# Variants of a minibinder against ribosome hibernation promoting factor

The target was bacterial ribosome hibernation promoting factor.

Target sequence: MQIEISGQNIEVTQALRAYVTEKTDRLVRHFDNLISAHFVLRLEKLEHFAEGTVSVGGRTNPLHADAVAEDMYAAIDALIDKLDRQVRRHKDKVTDHRASRPEKAD

Starting binder, the first template: QNYNFKSARARAAAERFFEIMAEEMKAGELTPEEFLKGARQAMNPVQFEYLKDRLAEWQKENGQ

Modelled complex:
Amino acid sequence: MQIEISGQNIEVTQALRAYVTEKTDRLVRHFDNLISAHFVLRLEKLEHFAEGTVSVGGRTNPLHADAVAEDMYAAIDALIDKLDRQVRRHKDKVTDHRASRPEKAD
Amino acid sequence: QNYNFKSARARAAAERFFEIMAEEMKAGELTPEEFLKGARQAMNPVQFEYLKDRLAEWQKENGQ
Repeated sequence: MQIEISGQNIEVTQALRAYVTEKTDRLVRHFDNLISAHFVLRLEKLEHFAEGTVSVGGRTNPLHADAVAEDMYAAIDALIDKLDRQVRRHKDKVTDHRASRPEKAD
Repeated sequence: QNYNFKSARARAAAERFFEIMAEEMKAGELTPEEFLKGARQAMNPVQFEYLKDRLAEWQKENGQ
């Protein structure tokens, strides 16, 4: 999966890149048809915003979520949790339509 | 020193930040000033105080 990260009023350090990449890999382990992701990390006053858009094979509309927290890592965690819920709902929908096995072995 | 982290998750984030950035400092790819700038931008005040102290300890162990 291809990952892009942009910063607004914040430098995207190697630590932030590594954290986003690590958390995103957990999404890929749950659903292997994720094509690409674009994250925007933004600092505004005392609030840390994280926004993510994920392109999924077979979908016309990408998955999208955002979150805010008092530190950037908490914002990223909350964002990934929201995206994970959307990925799981999408996976359940596809499984129901196909009436096939839900889990992939890896 | 005692730090009043808002949660176990907040503490873990600060510790993970340190692990990654310290590796880069050891490799000569990051300065302590860049470490502090990154920490200030990404962390809350309690996390930042923790990271300043961890940096000072790291420098004693690795720079002296």

All structures and rankings here came from prediction, and no affinity was measured.

## F17L

Phe17, in the binder's first helix, packed against target Ala15 and Tyr73. Changing it to leucine decreased predicted affinity. The mutant could not be placed reliably on the target, but a smaller, nonaromatic side chain may have covered these two residues less well.

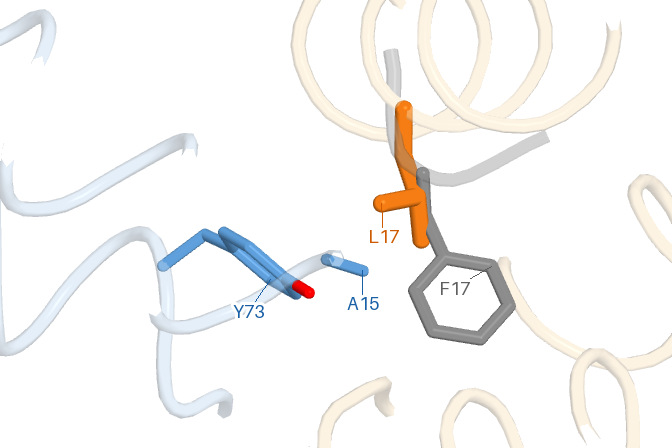
F17L beside target Ala15 and Tyr73, with the old side chain gray, the new one orange and target residues blue. Throughout, dashed lines are the polar contacts of just the one model drawn; the discussion ignores those that don't recur across predictions.

## I20L

Binder Ile20, a helical turn further on, rested on target Ala15. The leucine mutant ranked lower than the template, and its position on the target was uncertain. Leucine is the same size as isoleucine but branches further from the backbone, which suggested that shape mattered here.

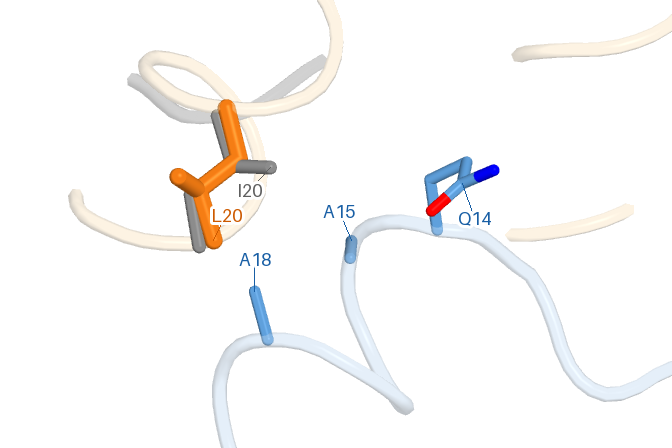
I20L near target Gln14, Ala15 and Ala18.

## M43L and N44R

In the loop after the binder's second helix, Met43 lay against target Tyr73, while Asn44 grazed Glu70 and Asp71. With leucine and arginine in their places, the binder was predicted to bind far more weakly. No dependable complex emerged, and the effects of the two changes could not be separated.

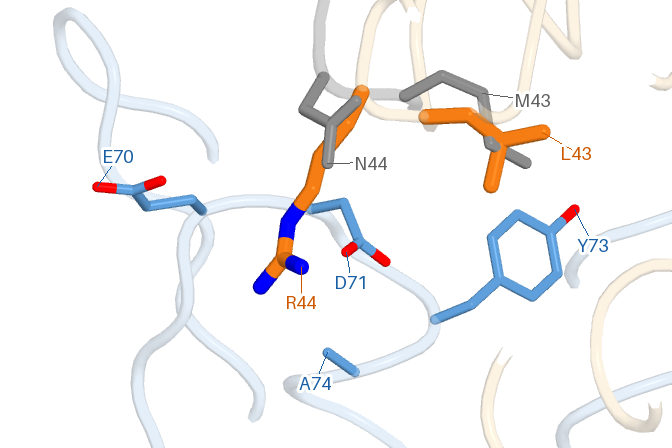
M43L and N44R with target Glu70, Asp71, Tyr73 and Ala74.

## A10H

Ala10, in the binder's first helix, had no consistent contact with the target. Histidine there lowered predicted affinity and left the binding mode unresolved. The contacts offered no explanation.

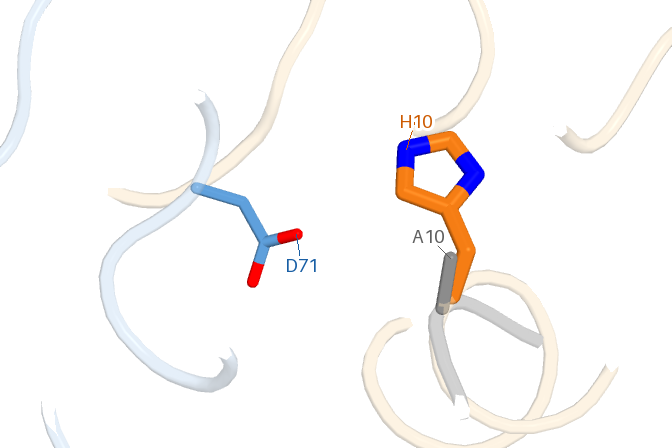
A10H and target Asp71.

## A13R

The methyl group of binder Ala13, also in the first helix, sat against target Tyr73. The arginine mutant ranked lower. It had no trustworthy bound structure, though a long side chain plausibly lacked room beside the tyrosine ring.

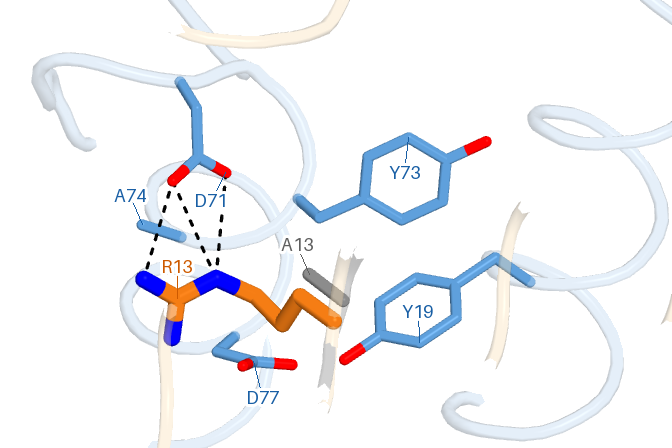
A13R among target Tyr19, Asp71, Tyr73, Ala74 and Asp77.

## I20M and A42E

This mutant put methionine at binder Ile20, which touched target Ala15, and glutamate at Ala42, which ended the second helix. Ala42 packed against target Tyr73 and shared a backbone hydrogen bond with Met72. Predicted affinity decreased, with no clear docking arrangement. A charge so near the target's backbone could have been costly, but either change might have been responsible.

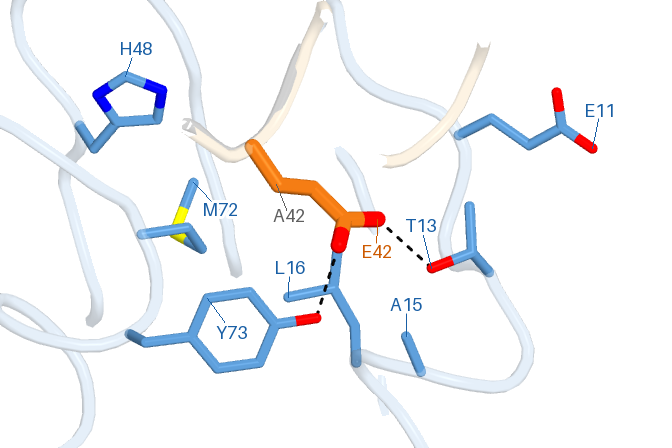
A42E with nearby target residues, including Leu16, Met72 and Tyr73.

## A10G

Glycine removed the methyl group of binder Ala10, which had no regular partner on the target. This mutant was predicted to bind more weakly. Gly10 formed no lasting contact either. Both glycine and histidine favor helices less than alanine does, so the position may have served to steady the first helix.

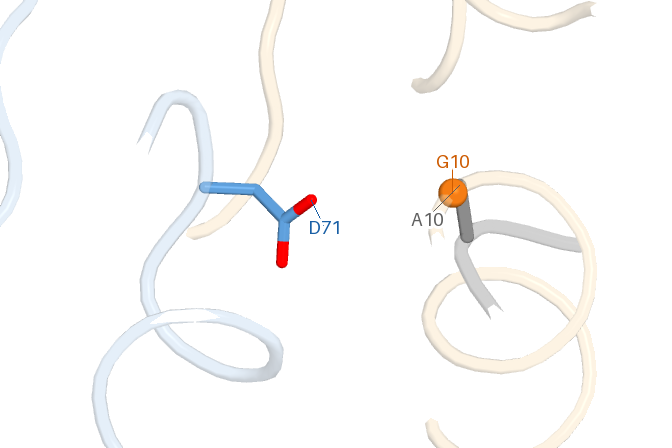
A10G and target Asp71.

## K37R

Lys37, in the binder's second helix, formed a salt bridge with target Glu11. Changing it to arginine increased predicted affinity, and this mutant became the template. Arg37 kept the positive charge but only brushed Glu11 in this model, so the contacts did not account for the gain.

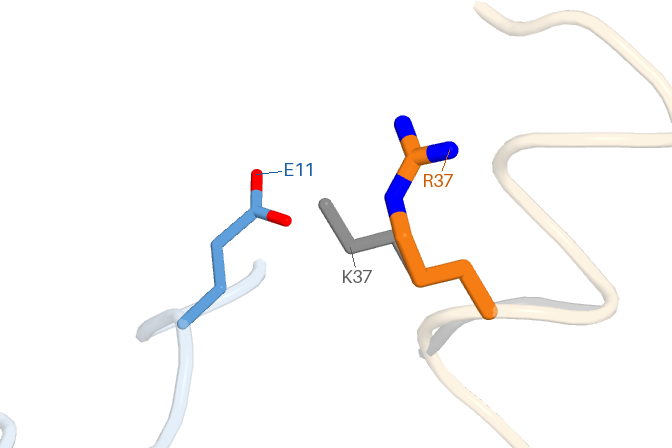
K37R beside target Glu11.

## I20W

In the new template, binder Ile20 contacted target Gln14 and Ala15. Tryptophan in its place ranked far lower. No reliable complex was obtained, and the bulky indole was probably too large to fit against this target helix.

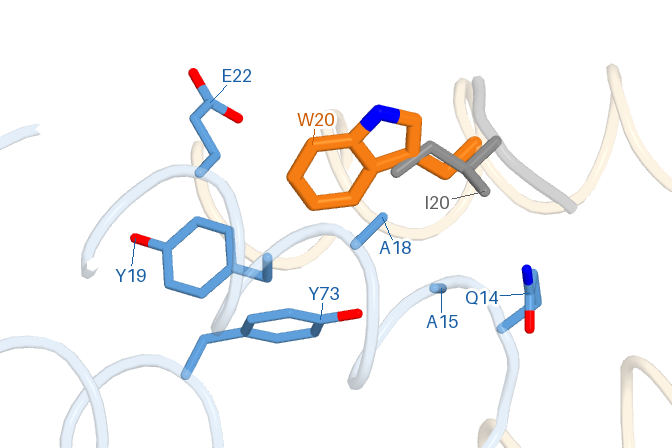
I20W with target Gln14, Ala15, Ala18, Tyr19, Glu22 and Tyr73.

## I20T and E24Q

Threonine replaced binder Ile20, next to target Gln14 and Ala15, and glutamine replaced Glu24, which met Gln14 from a turn further along the first helix. Predicted affinity rose sharply, and both changes joined K37R in the template.

The new residues kept the same partners, while binder Gln41 gained packing against target Leu43, and binder Ala42 against target Leu16. Threonine branches next to the backbone, as isoleucine does and leucine, methionine and tryptophan do not. That shape in a smaller residue, or the loss of charge at position 24, may have let the binder seat better, but neither change was tested alone.

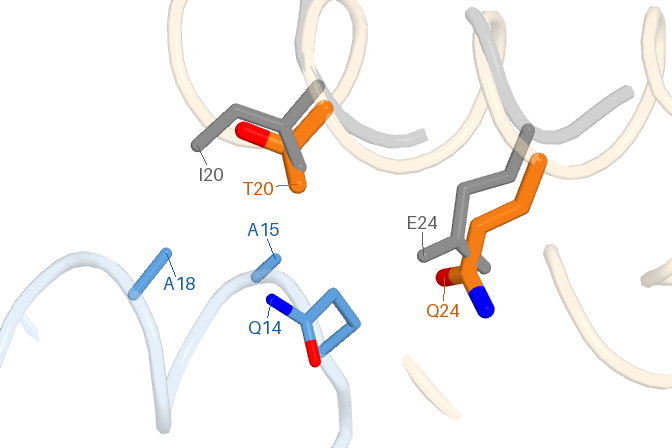
I20T and E24Q facing target Gln14, Ala15 and Ala18.

## R16H

Arg16, in the binder's first helix, leaned on target Tyr19 and made a salt bridge with Glu22. The histidine mutant was predicted to bind more tightly and took over as the template.

His16 packed against target Tyr19 and Tyr73 and hydrogen-bonded to Glu22 and Tyr73. The backbone of binder Phe17 also gained a hydrogen bond to Tyr73, although binder Lys6 lost its packing against target Glu70. A compact polar ring seemed to suit a patch offering both aromatic surfaces and hydrogen-bonding partners.

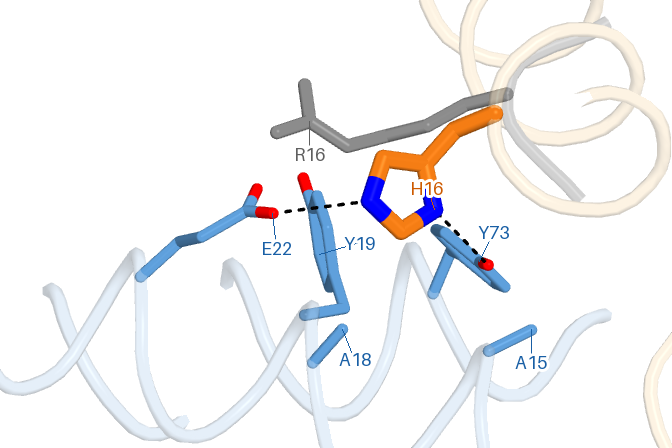
R16H with target Ala15, Ala18, Tyr19, Glu22 and Tyr73.

## A13I

Binder Ala13, still against target Tyr73, was changed to isoleucine. Predicted affinity fell steeply. Ile13 reached target Asp71, Tyr73 and Ala74, and binder Lys6, Gln41 and Ala42 picked up packing too. However, binder His16 lost its contact with target Tyr19 and its hydrogen bonds to Glu22 and Tyr73. As suspected with arginine, bulk here apparently disturbed the fit, and the added contacts did not compensate.

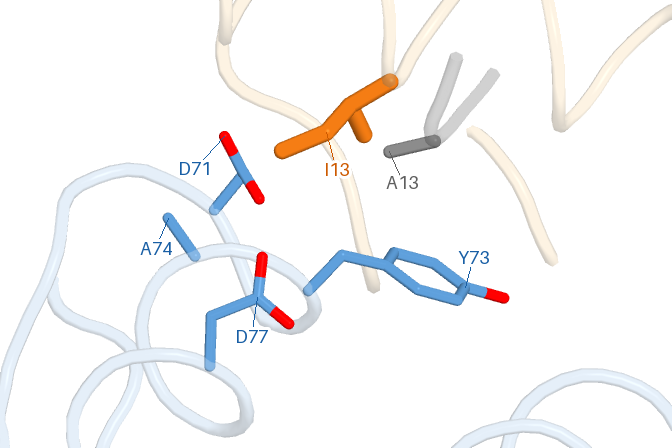
A13I among target Asp71, Tyr73, Ala74 and Asp77.

## R9P and Q24I

In the binder's first helix, Arg9 packed and formed a salt bridge with target Asp77, while Gln24 touched target Gln14. Changing them to proline and isoleucine, respectively, gave a much lower rank and no convincing bound model. Proline may have distorted the helix, although its effect was not isolated.

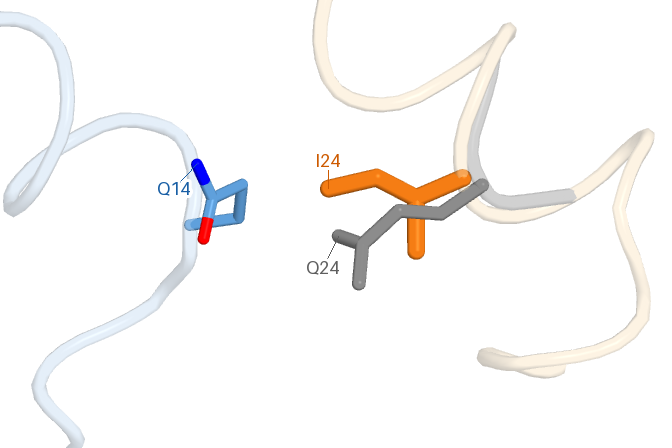
Q24I near target Gln14, with the mutant laid onto the template's pose.

## F17A and Q41S

Binder Phe17, which contacted target Ala15 and Tyr73, became alanine, and Gln41 became serine. From the second helix, Gln41 had packed against target Ile10 and Leu43, hydrogen-bonding to the backbone of Glu11 and, through its own backbone, to His48. The mutant was predicted to bind far more weakly, and its placement was doubtful. Shortening both side chains probably stripped support from both helices, in unknown shares.

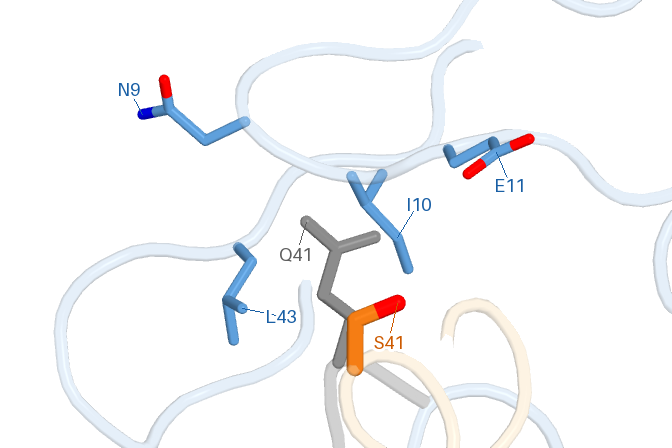
Q41S with target Asn9, Ile10, Glu11 and Leu43.

## M43F

Phenylalanine replaced Met43, the binder loop residue lying on target Tyr73. Predicted affinity was essentially unchanged, so the template stayed. Phe43 kept the Tyr73 contact, while binder Ala42 lost its packing against target Leu16. An aromatic ring appeared to serve about as well as methionine.

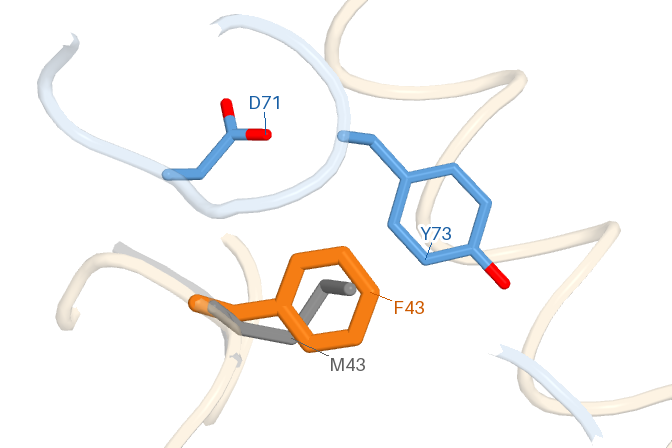
M43F beside target Asp71 and Tyr73.

## R37K

Binder Arg37, which in the current template formed a salt bridge with target Glu11, was returned to lysine. The mutant ranked about level with the template and was not adopted. Lys37 had no persistent target contact, suggesting that the bridge added little here and that arginine's earlier advantage depended on the surrounding sequence.

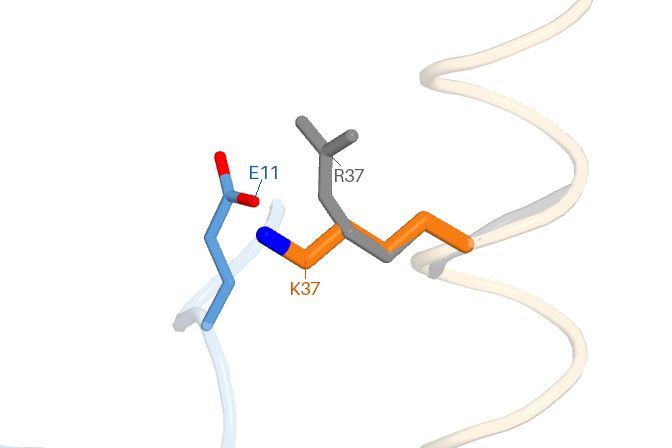
R37K beside target Glu11.

## R9N

Asparagine took the place of binder Arg9, the packing and salt-bridge partner of target Asp77. Predicted affinity held roughly steady, and the template was kept. Asn9 did not engage the target consistently, so this charge pair also looked dispensable.

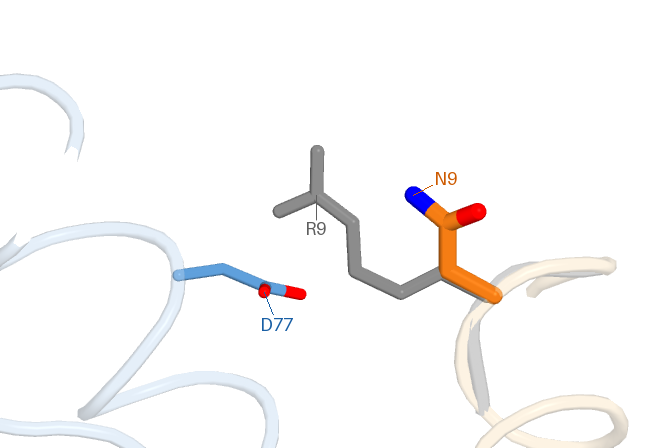
R9N and target Asp77.

## R9A and A42K

Binder Arg9, paired with target Asp77, became alanine, and binder Ala42, which touched target Leu16 and bonded to the Met72 backbone, became lysine. A large decrease in predicted affinity followed, with no well-defined complex. Since R9N had been tolerated, crowding by Lys42 was the likelier cause, consistent with the mutant containing Glu42, though position 42 was never changed alone.

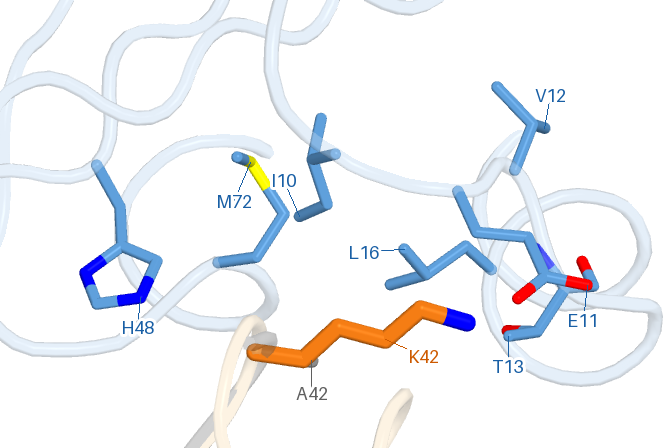
A42K near target residues including Leu16, His48 and Met72, with the mutant laid onto the template's pose.

## Q24Y and R37K

Tyrosine replaced binder Gln24, against target Gln14, and lysine replaced binder Arg37, paired with target Glu11. The ranking hardly moved, and neither change was carried forward. Tyr24 still met Gln14, while Lys37 only skimmed Glu11. Given that R37K alone had been neutral, position 24 seemed to have room for a larger uncharged residue.

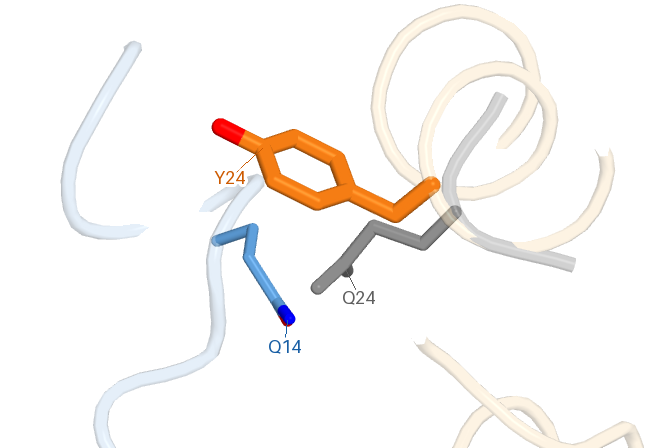
Q24Y beside target Gln14.

## The resulting design and what the target favored

The best design combined R16H, I20T, E24Q and K37R. It ranked far higher than the start and had a confidently predicted interface.

Final sequence: QNYNFKSARARAAAEHFFETMAEQMKAGELTPEEFLRGARQAMNPVQFEYLKDRLAEWQKENGQ

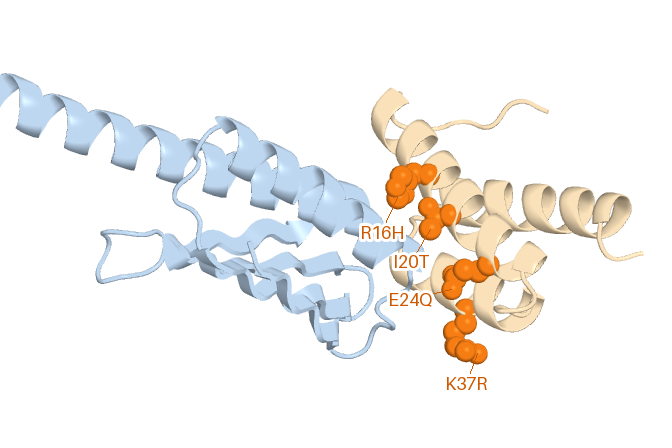
The final complex, with the target pale blue, the binder pale orange and the side chains changed by R16H, I20T, E24Q and K37R as orange spheres.

The predictions favored a binder fitted closely around target Tyr73 and the helix bearing Gln14, Ala15 and Tyr19. On the binder's first helix, that meant a small residue at 13, histidine at 16 and an aromatic ring at 17, with helix-friendly alanine at 10. Small, branched threonine at 20 did best in company with an uncharged residue at 24.

Binder Gln41 and Ala42 formed a second anchor through hydrogen bonds to the target's backbone. Paired changes suggested keeping a long polar side chain at 41 and a small one at 42, while either methionine or phenylalanine served at 43. The salt bridges from positions 9 and 37 could each be lost at little predicted cost.

The predictions argued against bulk at binder positions 13, 20 and probably 42, against trimming Phe17, and against residues likely to weaken the first helix.